Mutating a minibinder against a GreA/GreB family elongation factor

The target is a GreA/GreB family elongation factor from Pseudomonadota.

Target sequence: MKIDKSEILALMIEQLRADLATLEQAVAIARDTATHSDCLGSSKYETMGLEASYLAQGQGTRLLEVERSLEYFKRLTLVEPSSPVISLSSLVLLNNVEGECQLLWLAPEAGGLKIQYGELIITVITPRSPLGRALIGKAEGDGFEITIAGKDRSYEVSAVC

Starting minibinder: SEELEREDEKGRKRGKRVFERLLRGKSEEEEERFRKEYEEEMIKIFAIYDAEKALYLLLKFIARIIQ

Here is the predicted structure of the unmutated complex.
């Protein structure tokens, strides 16, 4: 299979533009809901009320993140790798011990962005996540573990582009 | 880093608190299903996202599965 990282980059930019439009609409809807606030005595879902406010605040933060992410990728220049070591802009094929494969693009922005590239799904991951932190500095063939909620998860780097 | 791990733990604790509260009133069969789905998704989310985004996505997930 032939991977064209320039094509993937273009798809990431297009997806971020679509995400921005969606988030702008979601933020407008959440703000309209919050301004119609004559909701007295609805205590049975107070946890949901706090959660809804948290989600609305998170959507505004998400909007700013998407804008920053879009600017990052628009200005990114892809260069030929000079090292076999995973770094920013590496595309990593990662296996776990359960046989699941993940195709990950390492970037400082847009963590969680998913791109359909042919039949493949590419997920952006940042070095601020546990998995992204563990990947920086690894190379094809390396194995490692991370621990989440007291559970160990084992991985092997199958390919790096 | 210990700071990032501490933030992850805070997010997981907050998510679990919300999840447990929303489980109240569900049947035992529903509760067992939701707990399994929750655990699987929480681990996946907190592995690949930074703590703040992980908590946000976990809360969205909880709201989606429990309504």
């Amino acid at each position: 299979m032939k991977i064209d990282k320039s094509e993937i980059l273009a798809l990431m930019i297009e997806q971020l533009r679509a995400d921005l439009a969606t988030l702008e609409q979601a933020v407008a809807i959440a703000r309209d809901t919050a301004t119609h606030s004559d909701c007295l005595g609805s205590s049975k879902y107070e946890t949901m009320g706090l959660e809804a406010s948290y989600l609305a605040q998170g959507q505004g933060t998400r909007l700013l993140e998407v804008e920053r992410s879009l600017e990052y990728f628009k200005r990114l220049t892809l260069v030929e790798p000079s090292s076999p070591v995973i770094s920013l802009s590496s595309l990593v094929l990662l296996n776990n011990v359960e046989g699941e494969c993940q195709l990950l693009w390492l970037a400082p922005e847009a963590g969680g962005l998913k791109i359909q590239y042919g039949e493949l799904i590419i997920t952006v991951i940042t070095p601020r996540s546990p998995l992204g932190r563990a990947l920086i500095g690894k190379a094809e063939g390396d194995g490692f573990e991370i621990t989440i909620a007291g559970k160990d998860r084992s991985y092997e780097v199958s390919a790096v582009c | 880093s210990e700071e990032l791990e501490r933030e992850d733990e805070k997010g997981r604790k907050r998510g679990k608190r919300v999840f447990e509260r929303l489980l109240r009133g569900k049947s035992e069969e529903e509760e067992e299903r939701f707990r399994k789905e929750y655990e699987e998704e929480m681990i996946k989310i907190f592995a690949i996202y930074d703590a703040e985004k992980a908590l946000y996505l976990l809360l969205k997930f909880i709201a989606r599965i429990i309504q």

All structures and binding outcomes here are computed predictions, not experimental measurements.

The first step mutates the binder with L4E in helix 1 and I43Y in helix 2, and predicted binding is essentially unchanged. E4 replaces a packing contact with target R133 by a salt bridge. Y43 keeps the contacts with target I148 and R153, reaches K151 and hydrogen-bonds to the backbone of I146. These extra contacts bring no net benefit, so the starting design stays.

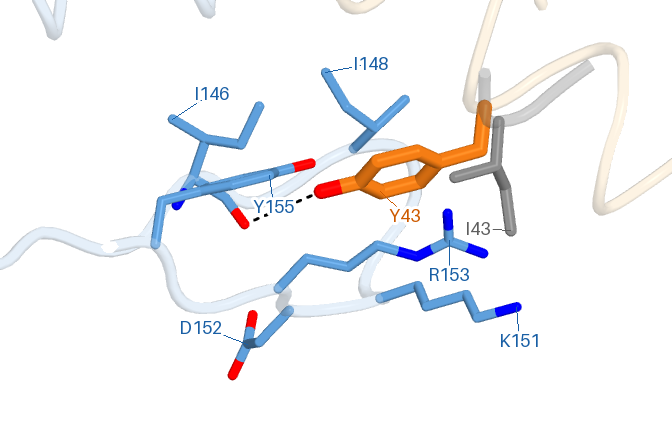
I43Y near target I146, I148, K151 and R153, with the old side chain gray, the new one orange and target residues blue. In every panel, a dashed line is a polar contact in that particular model; the text goes by what most predictions agree on, which may be fewer bonds.

Next come M42F in helix 2 and L59R in helix 3, for a large predicted loss. Binder M42 lies against target A149 and binder L59 against target Y54, but the variant cannot be placed reliably. A rigid ring may fit poorly where methionine can flex, or a charge may disrupt leucine's nonpolar contact. Neither mutation is kept.

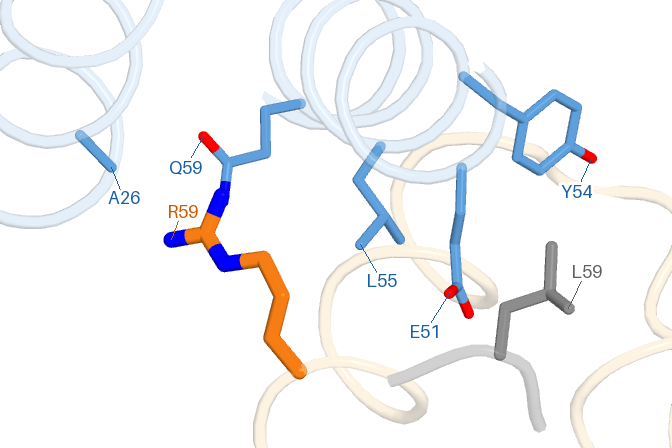
L59R laid onto the earlier design's pose, near target E51, Y54 and L55.

I48N and Y49A, at the end of helix 2 and in the following loop, are expected to hurt badly. In the starting design, I48 touches target I125 and makes a backbone hydrogen bond to S129, while Y49 covers target G111 and G112. The variant has no dependable binding mode and is dropped. Glycines leave backbone exposed for a ring to lie on, and alanine probably cannot cover it, though the polar N48 may share the blame.

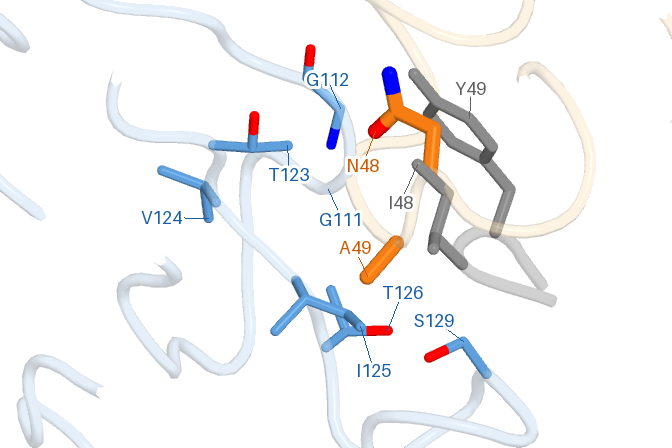
I48N and Y49A laid onto the earlier design's pose, near target G111, G112, I125 and S129.

With R21E alone, in helix 1, the design is predicted to bind far worse. R21 only grazes target T47, yet reversing its charge leaves the binder's placement uncertain. So faint a contact does not explain the result, and the starting design remains.

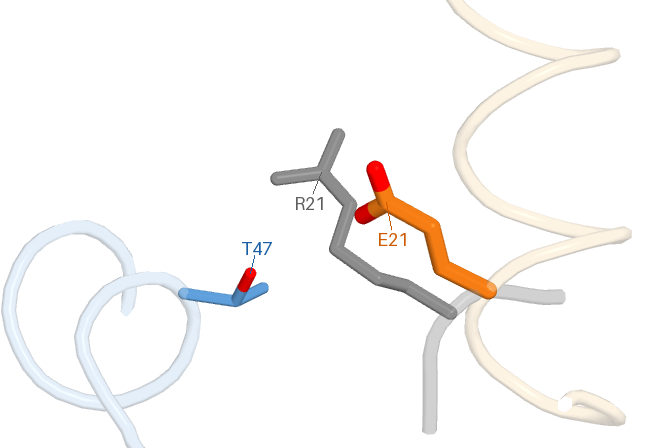
R21E laid onto the earlier design's pose, beside target T47.

The following step combines G15A, R21E and I48L, and the modelled interaction gets stronger. Neither A15 nor E21 touches the target consistently, and L48 keeps the backbone hydrogen bond to target S129 but loses the contact with I125. The contacts therefore offer no clear reason. Alanine favors a helix more than glycine does and may steady helix 1, but its effect is not isolated. Evidently the cost of R21E depends on context. All three mutations enter the best design so far.

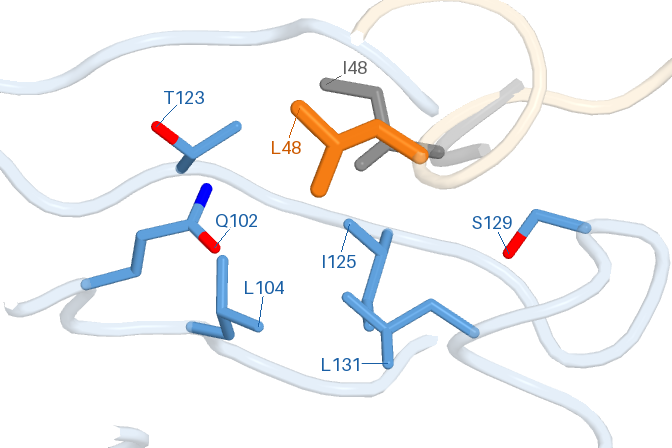
I48L among target Q102, L104, I125, S129 and L131.

For D8F in helix 1 with E39Y in helix 2, the predicted effect is strongly negative. Binder D8 only brushes target P130 and R133, whereas binder E39 forms a salt bridge with target K151. Tyrosine cannot supply that charge, and phenylalanine may be too bulky at position 8. With no reliable complex to separate these explanations, both are set aside.

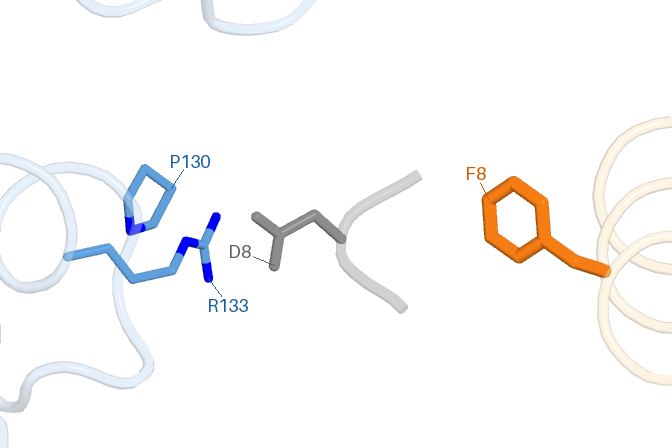
D8F laid onto the earlier design's pose, near target P130 and R133.

L4M, A47E and L48P together give a large predicted loss. Beforehand, L4 rests against target R133, A47 touches target I148, and the backbones of A47 and L48 hydrogen-bond to target L131 and S129. The variant finds no convincing placement and is discarded. Glutamate would bring a charge into a largely nonpolar spot, and proline, which lacks an amide hydrogen, could distort this closely bound stretch of backbone.

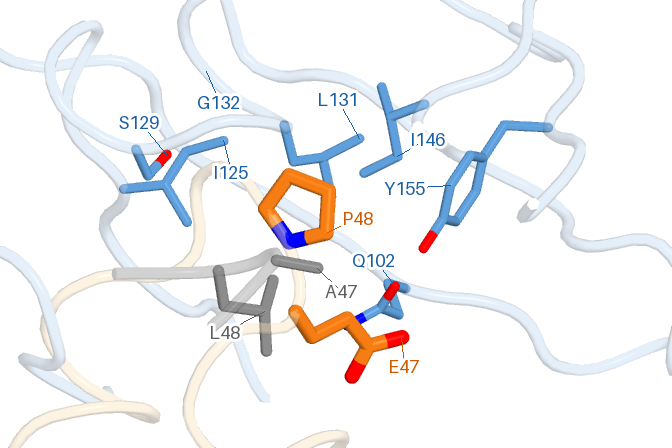
A47E and L48P laid onto the earlier design's pose, near target I125, S129, L131 and I146.

Mutating the N-terminus with S1Y, along with M42R and A47L, makes the modelled interaction much weaker. Y1 finds no lasting partner, and R42 scarcely reaches target A149. L47 does add contacts with target L131 and I146, and binder E52 and K53 gain salt bridges to target R62 and E65. However, the contacts with target R133 from L4, I148 from I43 and S129 from L48 disappear. The weakened hold at position 42 or the shape of L47 could be responsible, and nothing is carried forward.

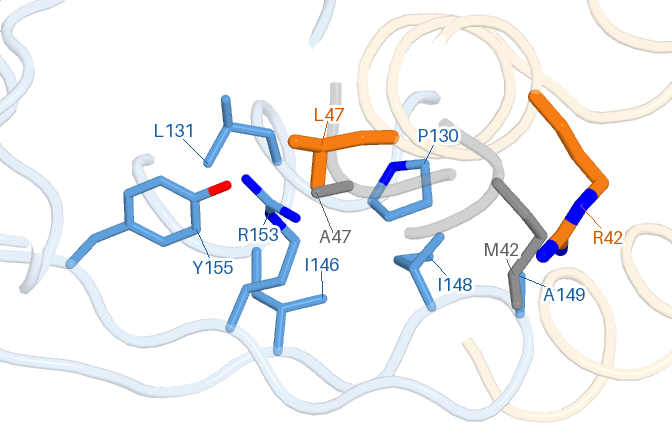
A47L and M42R with target L131, I146, I148, A149 and R153.

L4Y with F46I, in helix 2, is expected to hurt. I46 sits more firmly against target I148 than F46 does, but Y4 lets go of target R133. Binder I43, A47 and L48 also lose their respective contacts with target K151, I148 and S129. One improved contact seems not to offset loosening around it, so the pair is rejected.

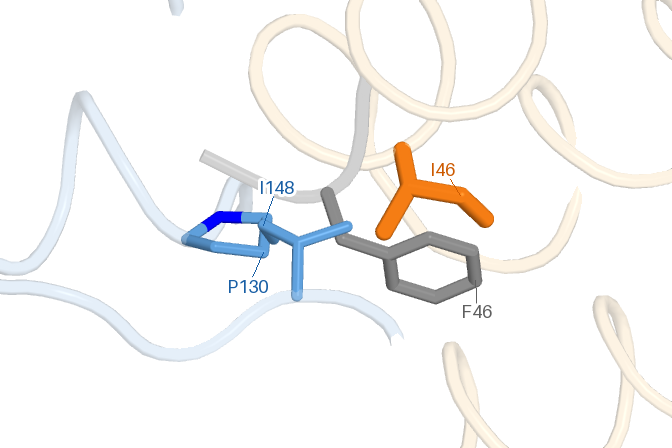
F46I beside target P130 and I148.

On its own, L48E is predicted to bind worse. The glutamate hydrogen-bonds to target Q102, but the backbone bond to S129 is gone. With target L104, I125 and L131 close by, the new bond probably fails to repay the cost of partly burying a charge. Leucine stays.

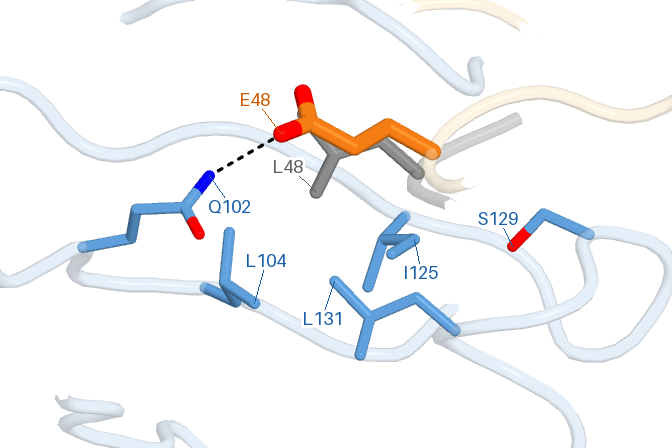
L48E among target Q102, L104, I125, S129 and L131.

The single mutation A47I yields a predicted gain. Isoleucine preserves the backbone hydrogen bond to target L131 and the contact with I148, and its larger side chain also meets L131 and R153. It likely fills nonpolar space that alanine leaves empty, enough to outweigh losing the L48 bond to target S129 and the I43 contacts with target I148 and R153. Binder E52 and K53 again pair with target R62 and E65. Since those bridges also accompany A47L in a much poorer variant, they are no guarantee of improvement. A47I joins the best design so far.

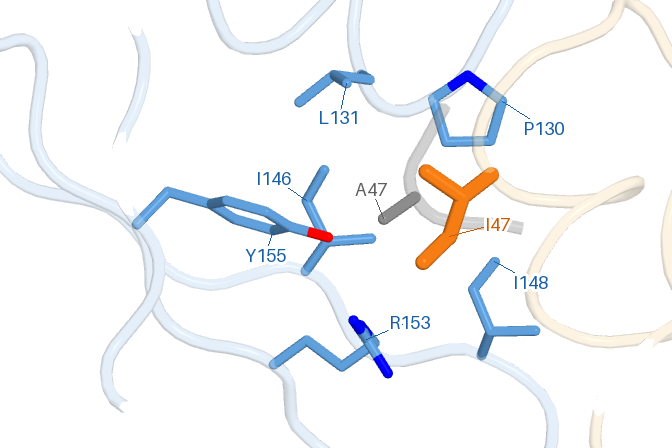
A47I with target L131, I146, I148 and R153.

L4H and E21M leave the modelled interaction about as strong as before. H4 stays against target R133 and adds a hydrogen bond to it, while M21, like E21, has no stable partner. Elsewhere, binder A63 touches target M48, and binder D50 loses its salt bridge to target R128. The changes may simply balance, and neither mutation is adopted.

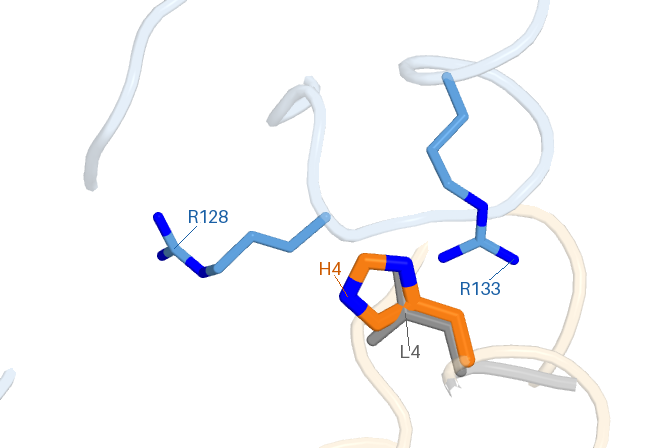
L4H near target R128 and R133.

In helix 3, Y56K and L59N have a sharply negative predicted effect. Y56 spreads across target L55, G58 and R62, and L59 nestles among target E51, Y54 and L55. The variant has no trustworthy binding mode. Polar replacements presumably forfeit this broad helix-to-helix packing, and lysine would bring a positive charge near target R62. The original residues remain.

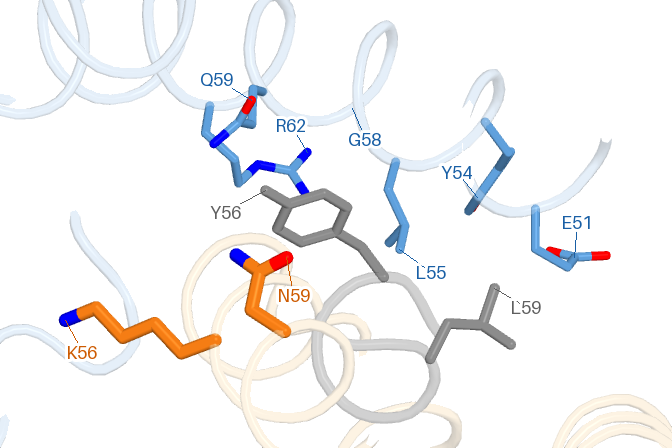
Y56K and L59N laid onto the earlier design's pose, near target E51, Y54, L55, G58 and R62.

The predicted effect of I43L with Y49F is neutral. Position 43 trades target K151 for I148, and the bridge from binder D50 to target R128 opens. F49 covers target G111 and G112 just as tyrosine does, suggesting that the ring matters more than the hydroxyl. The best design so far is unchanged.

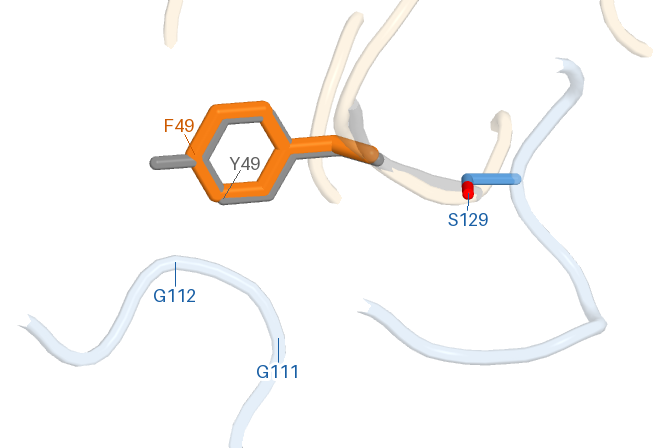
Y49F beside target G111, G112 and S129.

D8I in helix 1 and A63L in helix 3 are expected to help. Where D8 makes only glancing contact, I8 settles against target P130 and I148, and binder L4, I43 and F46 also gain contacts on that patch. L63 reaches target K44 and M48, which alanine does not steadily touch, and makes a backbone hydrogen bond to K44. The added nonpolar packing plausibly outweighs losing the D50 bridge to target R128 and the K60 contact with target L55. Both mutations are kept, though their separate shares are unknown.

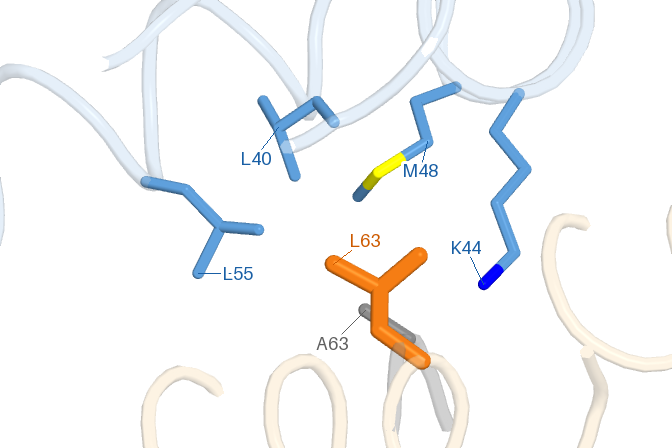
A63L near target L40, K44, M48 and L55.

L22D, in helix 1, brings a large predicted loss. Leucine leans on target T47, whereas the short, charged aspartate makes no consistent contact. Farther along the helix, L4, I8 and R12 lose target P130, I148 and A149 respectively, suggesting that L22 helps hold all of helix 1 in place. Regaining the D50 bridge to target R128 does not rescue the variant, and leucine is retained.

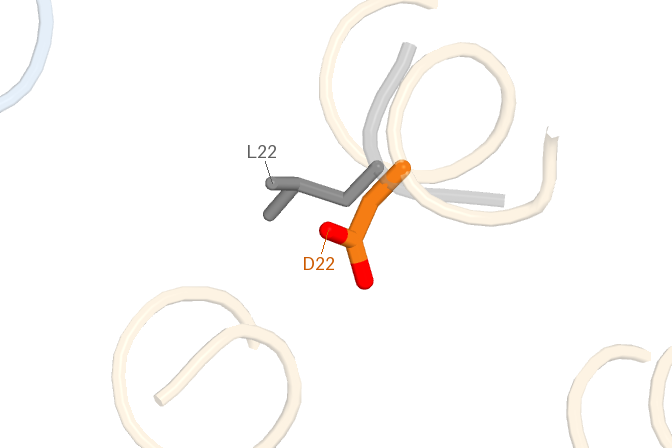
L22D, with the old binder laid onto the new pose and no target residue close enough to be drawn.

The best design overall carries D8I, G15A, R21E, A47I, I48L and A63L. It is predicted to bind far better than the starting design, with a confidently modelled interface.

Final minibinder: SEELEREIEKGRKRAKRVFEELLRGKSEEEEERFRKEYEEEMIKIFILYDAEKALYLLLKFILRIIQ

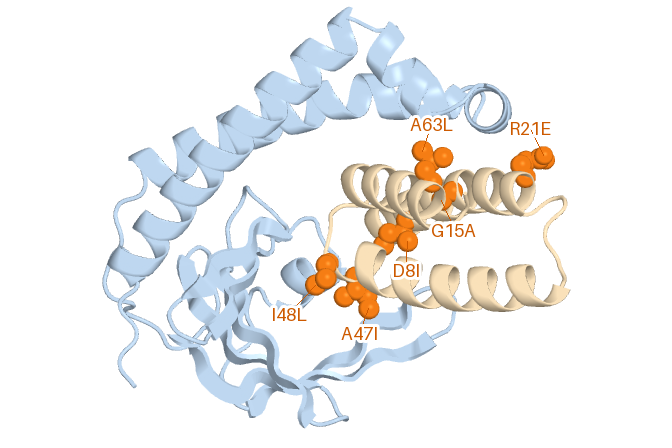
The whole final complex, with the target pale blue, the binder pale orange and side chains that differ from the start as orange spheres.

The predictions favor a binder that covers two target surfaces with well-fitted nonpolar side chains. On the patch formed by target P130, L131, I146, I148 and A149, the clearest preference is isoleucine at binder position 47, with its backbone bonded to L131. I8, M42, I43 and F46 surround it. Nearby, position 48 does better with leucine than glutamate, and position 49 appears to want an aromatic ring over target G111 and G112.

On the target's helical surface, from K44 to E65, the predictions favor keeping binder L22, Y56, L59 and L63. Salt bridges from binder R14, E52 and K53 to target E51, R62 and E65 accompany this packing, though their individual value is untested.

The clearest things to avoid are acidic residues at binder positions 22 and 48. Polar replacements at 56 and 59, glutamate at 47, proline at 48 and substitutions of M42 are also suspect, but appear only in combinations. Extra hydrogen bonds or salt bridges to target R133 show no predicted benefit in the variants tried, and the bridge to target R128 appears dispensable.